# Side-chain changes in a minibinder against an FeS cluster biogenesis domain

A surface that mixes aromatic rings with exposed backbone poses a chemical problem: a binder must cover the nonpolar patches while compensating the polar groups it takes away from water. The target here, a Paenibacillus FeS cluster biogenesis domain-containing protein, presents such a surface to a helical minibinder of 93 residues. All structures and binding outcomes below are computed, and none is measured.

Target sequence: MQITLDQAAKEMISRQLGDQEGQLRLVYDTEGCGCYGITVLHIVNKPQPHDEKLLNDDFPFWVDPQHAVFYEDQLTLKGEPVTRSFKLSGQSQSYNLNMRLEDQR

Starting binder sequence: RRKLPNATEAEKEEEIQRYAKHGIYALRLAFAQLRAASGRVSLAELLDAAEDTERQFAERLAKRLVVPLDSEVVRRFRREFRRRAEEAIREFQ

Folding the sequences together gives this model.
Amino acid sequence: MQITLDQAAKEMISRQLGDQEGQLRLVYDTEGCGCYGITVLHIVNKPQPHDEKLLNDDFPFWVDPQHAVFYEDQLTLKGEPVTRSFKLSGQSQSYNLNMRLEDQR
Amino acid sequence: RRKLPNATEAEKEEEIQRYAKHGIYALRLAFAQLRAASGRVSLAELLDAAEDTERQFAERLAKRLVVPLDSEVVRRFRREFRRRAEEAIREFQ
Repeated sequence: MQITLDQAAKEMISRQLGDQEGQLRLVYDTEGCGCYGITVLHIVNKPQPHDEKLLNDDFPFWVDPQHAVFYEDQLTLKGEPVTRSFKLSGQSQSYNLNMRLEDQR
Repeated sequence: RRKLPNATEAEKEEEIQRYAKHGIYALRLAFAQLRAASGRVSLAELLDAAEDTERQFAERLAKRLVVPLDSEVVRRFRREFRRRAEEAIREFQ
């Protein structure tokens, strides 16, 4: 399972990380009021014990393997600097067109 | 992704339920996105989305269990997914 970042996404995440260490976690949140989960991107100090690594050249990226079933094997993360949000998509589906980055450190 | 070759019947049933659950979440997301993009969504578009989602998750399940796409376990998944997809279409309309 792999995630590829565009330049805007890299810069936005680096800016949020600043000088403090952090790792990225792709979270599928099913506790909302919807009929499906909502994908959110977290900055965390450490991954969860059972998290699996996403292949990525830029940052440590993690996902809960129980929810990894939801995603395609190849993901793209695009940054939207004007709205300070991200677009997460695969080859066949968009997962979140206005995804927030939440710093949970 | 970790593979699960030689799955027991209990493990097969668990994976069918997991893939059907997440497949329906993906389908409902696709429905919501179709509505957002074009307002009104036809039954044909809903059925096309259901067929595409079923195929993708059937392929992922076959890969996970290291079985042929036409295997009995994948056919069980397709039946379960189709049953849930009919409900999702009715609820969306």

The binder's first helix initially lies across target Val69, Phe70 and Tyr36, supported by its second helix and N-terminal loop. Each trial modifies the running best, at first the starting design, and is compared with it. Residues belong to the binder unless assigned to the target.

## The first helix and the target's aromatic surface

In the first trial, Tyr25Phe + Leu29Ile + Gln33Leu seems, by prediction, to hurt binding greatly. Tyr25 originally rests against target Tyr28, Cys35, Tyr36 and Phe70, Leu29 meets target Tyr36 and Tyr95, and Gln33 hydrogen-bonds to the target's Ser94 backbone. Leucine cannot make that bond, but the variant has no reliable placement from which to judge individual changes.

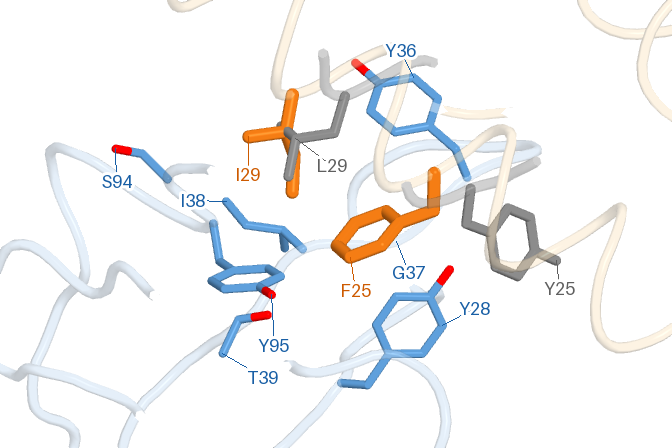
Tyr25Phe + Leu29Ile near target Tyr28, Tyr36 and Tyr95, with old side chains gray, new ones orange and target residues blue. The close-ups each come from a single predicted structure, whose polar contacts are dashed; a bond that most other predictions lack is treated as absent in the text.

For Tyr25Arg + Ala32Met + Lys63Met, the model expects binding to fall sharply. The changes put a charge among the target's rings, enlarge the alanine beside target Tyr36, and replace a second-helix lysine with no stable target contact. The docking is again too uncertain to show a cause.

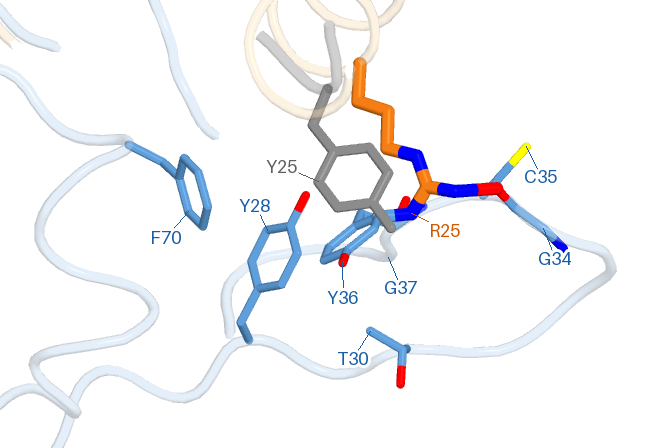
Tyr25Arg near target Tyr28, Tyr36 and Phe70.

The predicted grip of His22Phe + Arg28Phe + Gln56Ala tightens greatly, making it the running best. Phe22 keeps the histidine's contacts with target Val69 and Phe70 and adds target Tyr28 and His67. Phe28 stays against target Cys35 and Tyr36 without the arginine's backbone hydrogen bond, while Ala56 drops a marginal contact with target Ser92. Better nonpolar coverage is a plausible explanation, though no change is isolated.

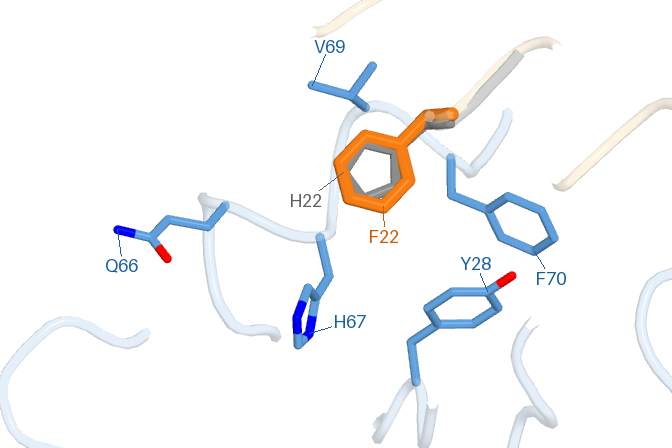
His22Phe with target Tyr28, His67, Val69 and Phe70.

Phe22Tyr + Ala26Lys + Gln33Val probably leaves the binder holding the target much less tightly in the model. Tyr22 retains the ring's contacts and adds target Gln66. However, Lys26 loses the backbone hydrogen bond from position 26 to target Gln93, and Val33 loses hold of target Ser94. These polar losses may contribute.

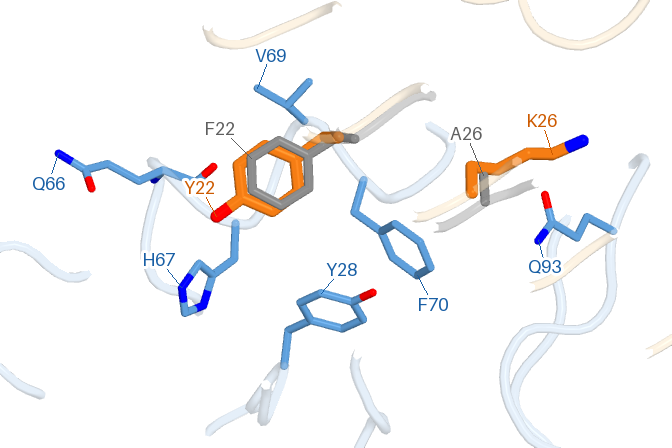
Phe22Tyr + Ala26Lys with target Gln66, Phe70 and Gln93.

Consider Ala26Gln alone, which is predicted to worsen binding greatly. The glutamine still touches target Phe70 and bonds to target Gln93 through its side chain, replacing the backbone bond. The contacts do not clearly explain the loss, although a longer residue may fit poorly in this arrangement.

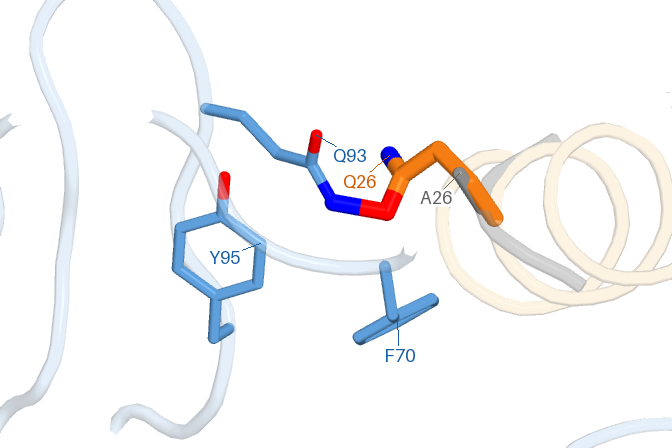
Ala26Gln with target Phe70, Gln93 and Tyr95.

## The Val69 loop region and the Tyr36 face of the target

The computed verdict on Arg1Leu + Tyr19Ile + Phe57Val is greatly reduced binding. Arg1 forms a salt bridge with target Asp73 and hydrogen-bonds to the backbone of target Ala68, Tyr71 and Glu72, none of which leucine's side chain can do. The other changes shrink residues covering target Val69. No dependable complex emerges, so the cause stays open.

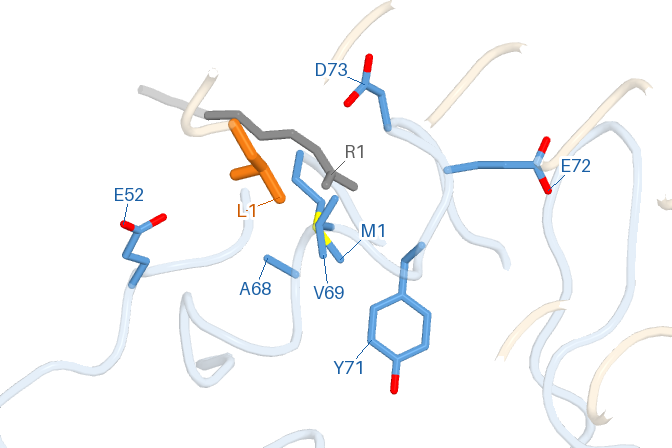
Arg1Leu near target Ala68, Tyr71, Glu72 and Asp73.

Phe28Lys + Leu29Trp + Phe57Leu seems to hurt predicted binding severely. It places a charge and a bulky ring where nonpolar residues meet target Tyr36, and removes the second helix's ring beside target Val69. The model cannot place this variant with confidence.

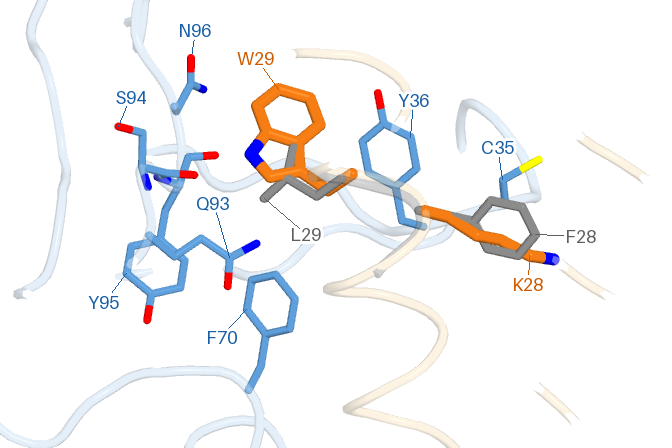
Leu29Trp + Phe28Lys, with the variant laid onto the earlier design's pose, near target Cys35, Tyr36 and Tyr95.

For Tyr25Asp, the model expects binding to rise, and the change is carried forward. The aspartate gives up contact with target Thr30 and Cys35, stays against target Tyr28, Tyr36 and Phe70, and gains a hydrogen bond to that Tyr28. A short acceptor that pairs with the tyrosine hydroxyl apparently suits this spot better than another large ring.

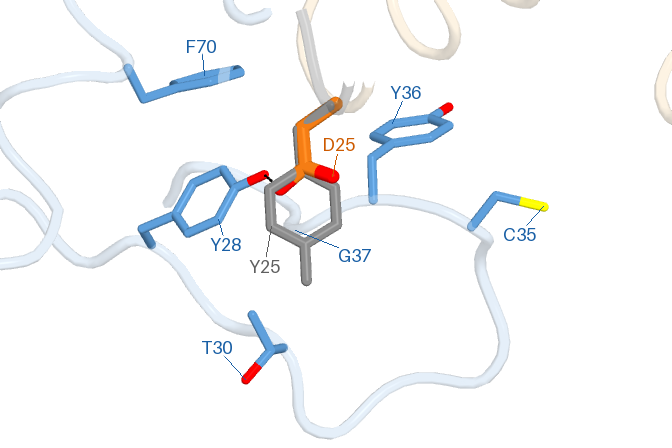
Tyr25Asp with target Tyr28, Tyr36 and Phe70.

The modelled grip of Tyr19Phe + Gln33Asp + Arg40Pro neither tightens nor loosens appreciably, and the running best stands. The binder shifts, and Phe19 reaches target Phe70 as well as Val69. Asp33 trades the glutamine's backbone bond for a salt bridge with target Lys87, a bond to the target's Ser94 side chain and contact with target Leu97. Position 40 remains outside the interface. Arg1 loses its bonds to the target backbone, perhaps offsetting the gains.

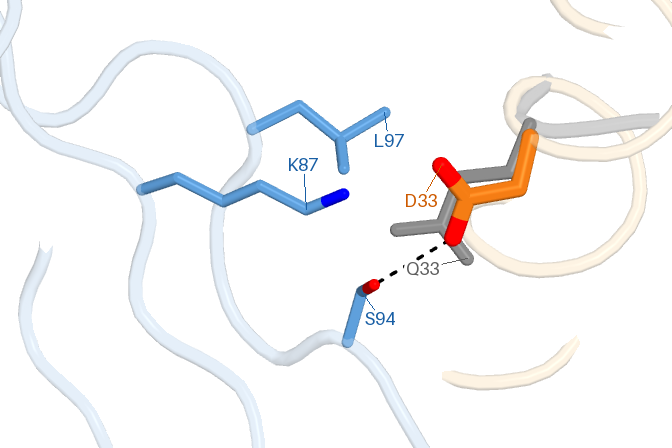
Gln33Asp, with the old binder laid onto the new pose, beside target Lys87, Ser94 and Leu97.

Asp25Met + Ala26Tyr + Ala32Phe probably leaves the binder attached much less tightly, according to the prediction. Tyr26 adds contact with target Tyr95 and Phe32 leans more fully on target Tyr36, but Met25 cannot keep the bond to target Tyr28. The extra bulk may fail to compensate for that lost pairing.

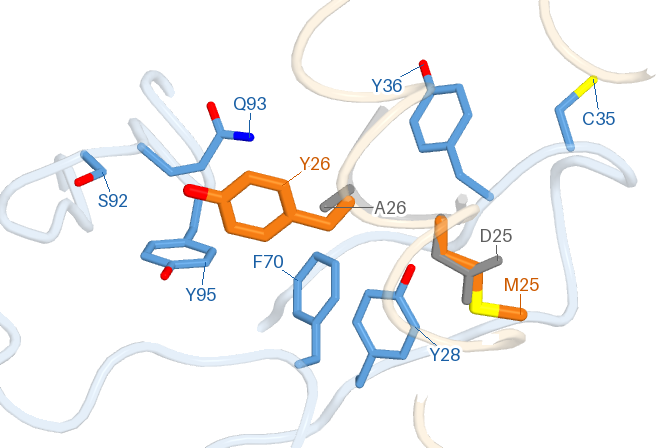
Asp25Met + Ala26Tyr with target Tyr28, Phe70, Gln93 and Tyr95.

Consider Arg1Trp + Gln33Val + Phe57Leu, which the model expects to worsen binding greatly. In a shifted pose, Trp1 lies against target Glu52, Pro65 and Ala68 without the arginine's polar bonds. Val33 exchanges target Ser94 for Leu97, and Leu57 leaves target Val69, only grazing Phe70 and Gln93. Phe22 also loses contacts, suggesting a broadly poorer fit.

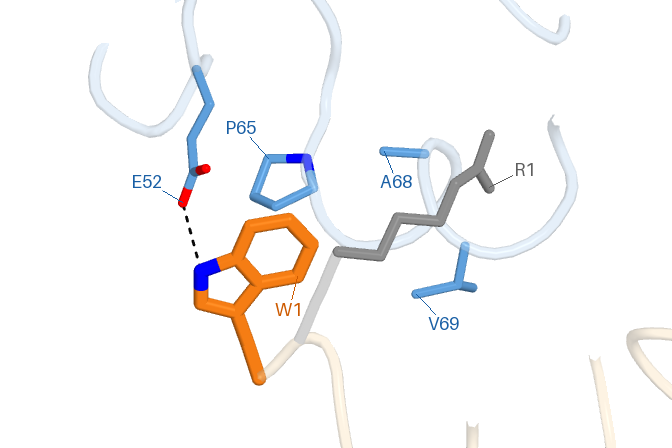
Arg1Trp, with the old binder laid onto the new pose, beside target Glu52, Pro65 and Ala68.

The predicted verdict on Arg18Leu + Ala26Leu + Phe57Leu is much weaker binding. Leu18 turns marginal contacts into firmer ones with target Gln66 and Phe70, while Leu26 trades target Phe70 and the Gln93 bond for Tyr95. Leu57 slips off target Val69, and the displaced binder loses Arg1's bonds to the target backbone. The added nonpolar contacts seem insufficient recompense.

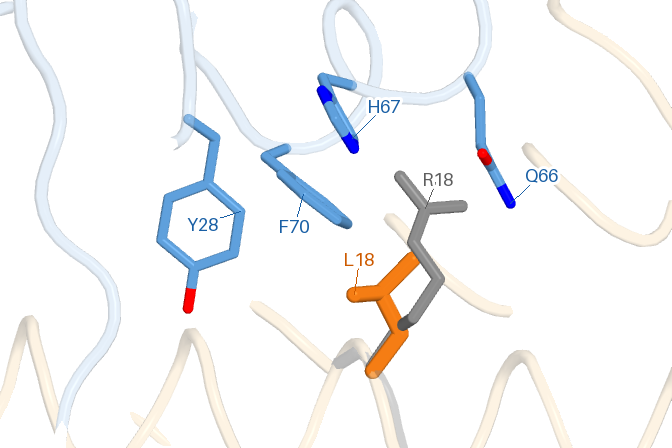
Arg18Leu, with the old binder laid onto the new pose, beside target Gln66, His67 and Phe70.

## The surroundings of target Phe70 and the binder's periphery

Phe22Arg seems, in the model, to hurt binding greatly. The arginine still touches target Tyr28 and Phe70 and hydrogen-bonds to target His67, but loses target Gln66 and Val69. Tyr19 also leaves target Val69. This single change suggests that a flexible, charged chain is a poor substitute for a flat nonpolar ring here.

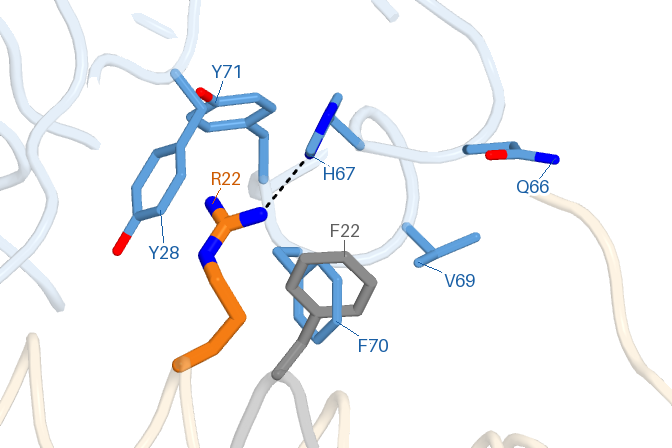
Phe22Arg with target Tyr28, His67, Val69 and Phe70.

For Arg1His + Phe28Arg + Leu29Arg, the model expects a steep fall in binding. Histidine shortens the terminal hydrogen-bond donor, and adjacent positive charges replace the nonpolar cover over target Tyr36. With no trustworthy docking, the new contacts are unknown.

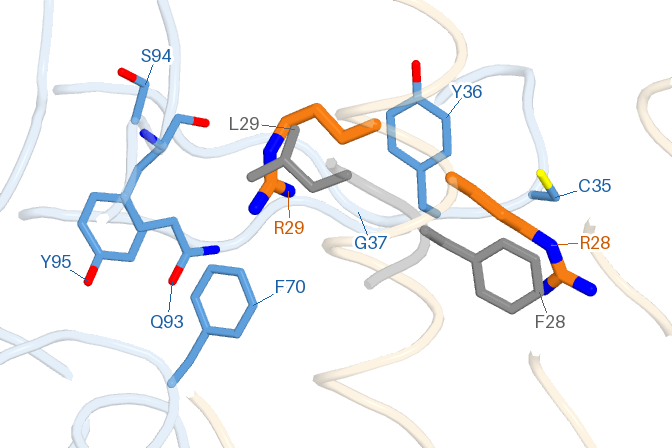
Leu29Arg + Phe28Arg near target Cys35, Tyr36 and Tyr95.

The computed grip of Asp25Leu + Ala26Asn + Leu29Arg loosens greatly. Asn26 and Arg29 both bond to target Gln93, and to the backbone of target Phe70 and Ser94 respectively. However, Leu25 loses the bond to target Tyr28 and contact with target Phe70, and position 29 leaves target Tyr36. The location of polar bonds may matter more than their abundance.

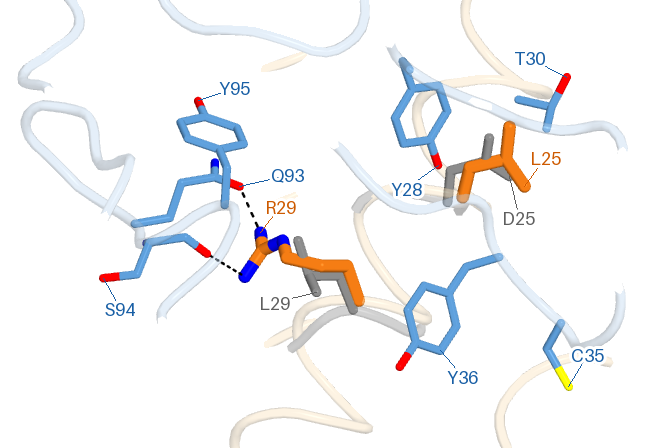
Asp25Leu + Leu29Arg with target Tyr28, Tyr36, Gln93 and Ser94.

Tyr19Phe + Ala26Gln + Gln33Asp probably leaves the binder holding the target more tightly in the model, and becomes the running best. The pose shifts, with Phe19 adding target Phe70 and Asp33 moving from target Ser94 to Leu97. Gln26 leaves target Phe70 and bonds to target Gln93 and the Tyr95 backbone. Arg1 loses its bonds to the target backbone, while Arg18 gains one to target Gln66. Ala26Gln was unfavorable alone, before Asp25 was present, and the other two changes were neutral alongside Arg40Pro, so the benefit appears to depend on the combination.

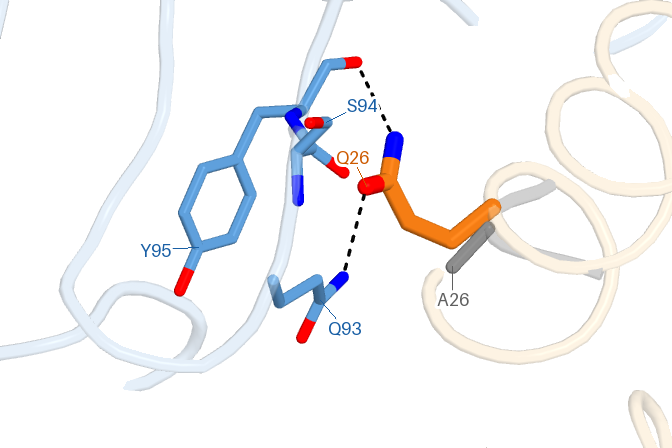
Ala26Gln, with the old binder laid onto the new pose, beside target Gln93, Ser94 and Tyr95.

Consider Val73Thr, which is predicted to leave binding about the same and is not retained. Neither residue at this third-helix position makes lasting contact with the target. A salt bridge between Arg2 and target Glu52 disappears without evident cost.

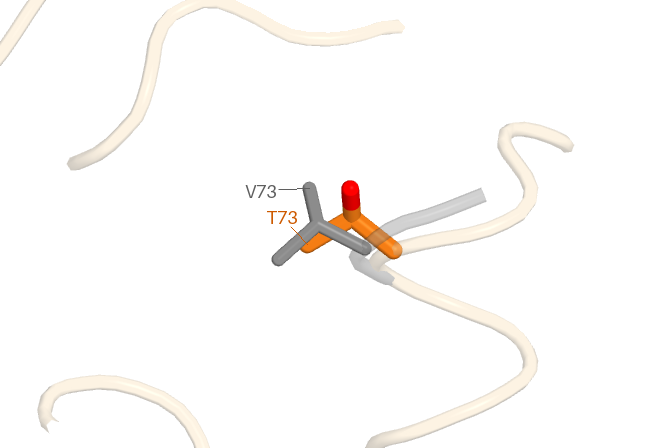
Val73Thr, with no target residue close enough to be drawn.

## The complete interface

The best design overall carries Tyr19Phe + His22Phe + Tyr25Asp + Ala26Gln + Arg28Phe + Gln33Asp + Gln56Ala. Its interface is confidently modelled, and its predicted binding is far better than that of the starting design.

Final binder sequence: RRKLPNATEAEKEEEIQRFAKFGIDQLFLAFADLRAASGRVSLAELLDAAEDTERAFAERLAKRLVVPLDSEVVRRFRREFRRRAEEAIREFQ

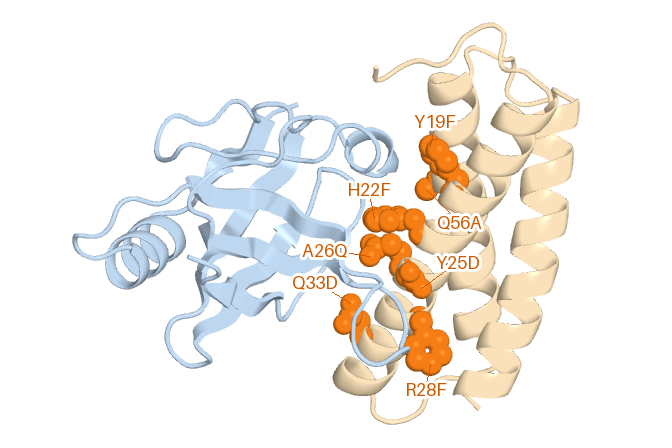
The whole final complex, with the target pale blue, the binder pale orange and side chains that differ from the start as orange spheres.

The predictions favor nonpolar rings over the target's hydrophobic surface: Phe22 against target Tyr28, Phe70 and Tyr71, Phe19 against target Val69 and Phe70, and Phe28 against target Tyr36. Among these rings they favor a short acceptor, Asp25, bonded to target Tyr28 and the Gly37 backbone. Single changes support the choices at positions 22 and 25 most directly.

Around this center, the favored design uses polar side chains, with Gln26 and Arg60 bonding to target Gln93 and Tyr95, and Arg18 to the target's Gln66 backbone. Gln26 is favored only with its accompanying changes. The predictions argue against arginine at 22 and, less directly because the changes came in groups, against large residues at 25, positive charge at 28 or 29, and a smaller side chain in place of Phe57.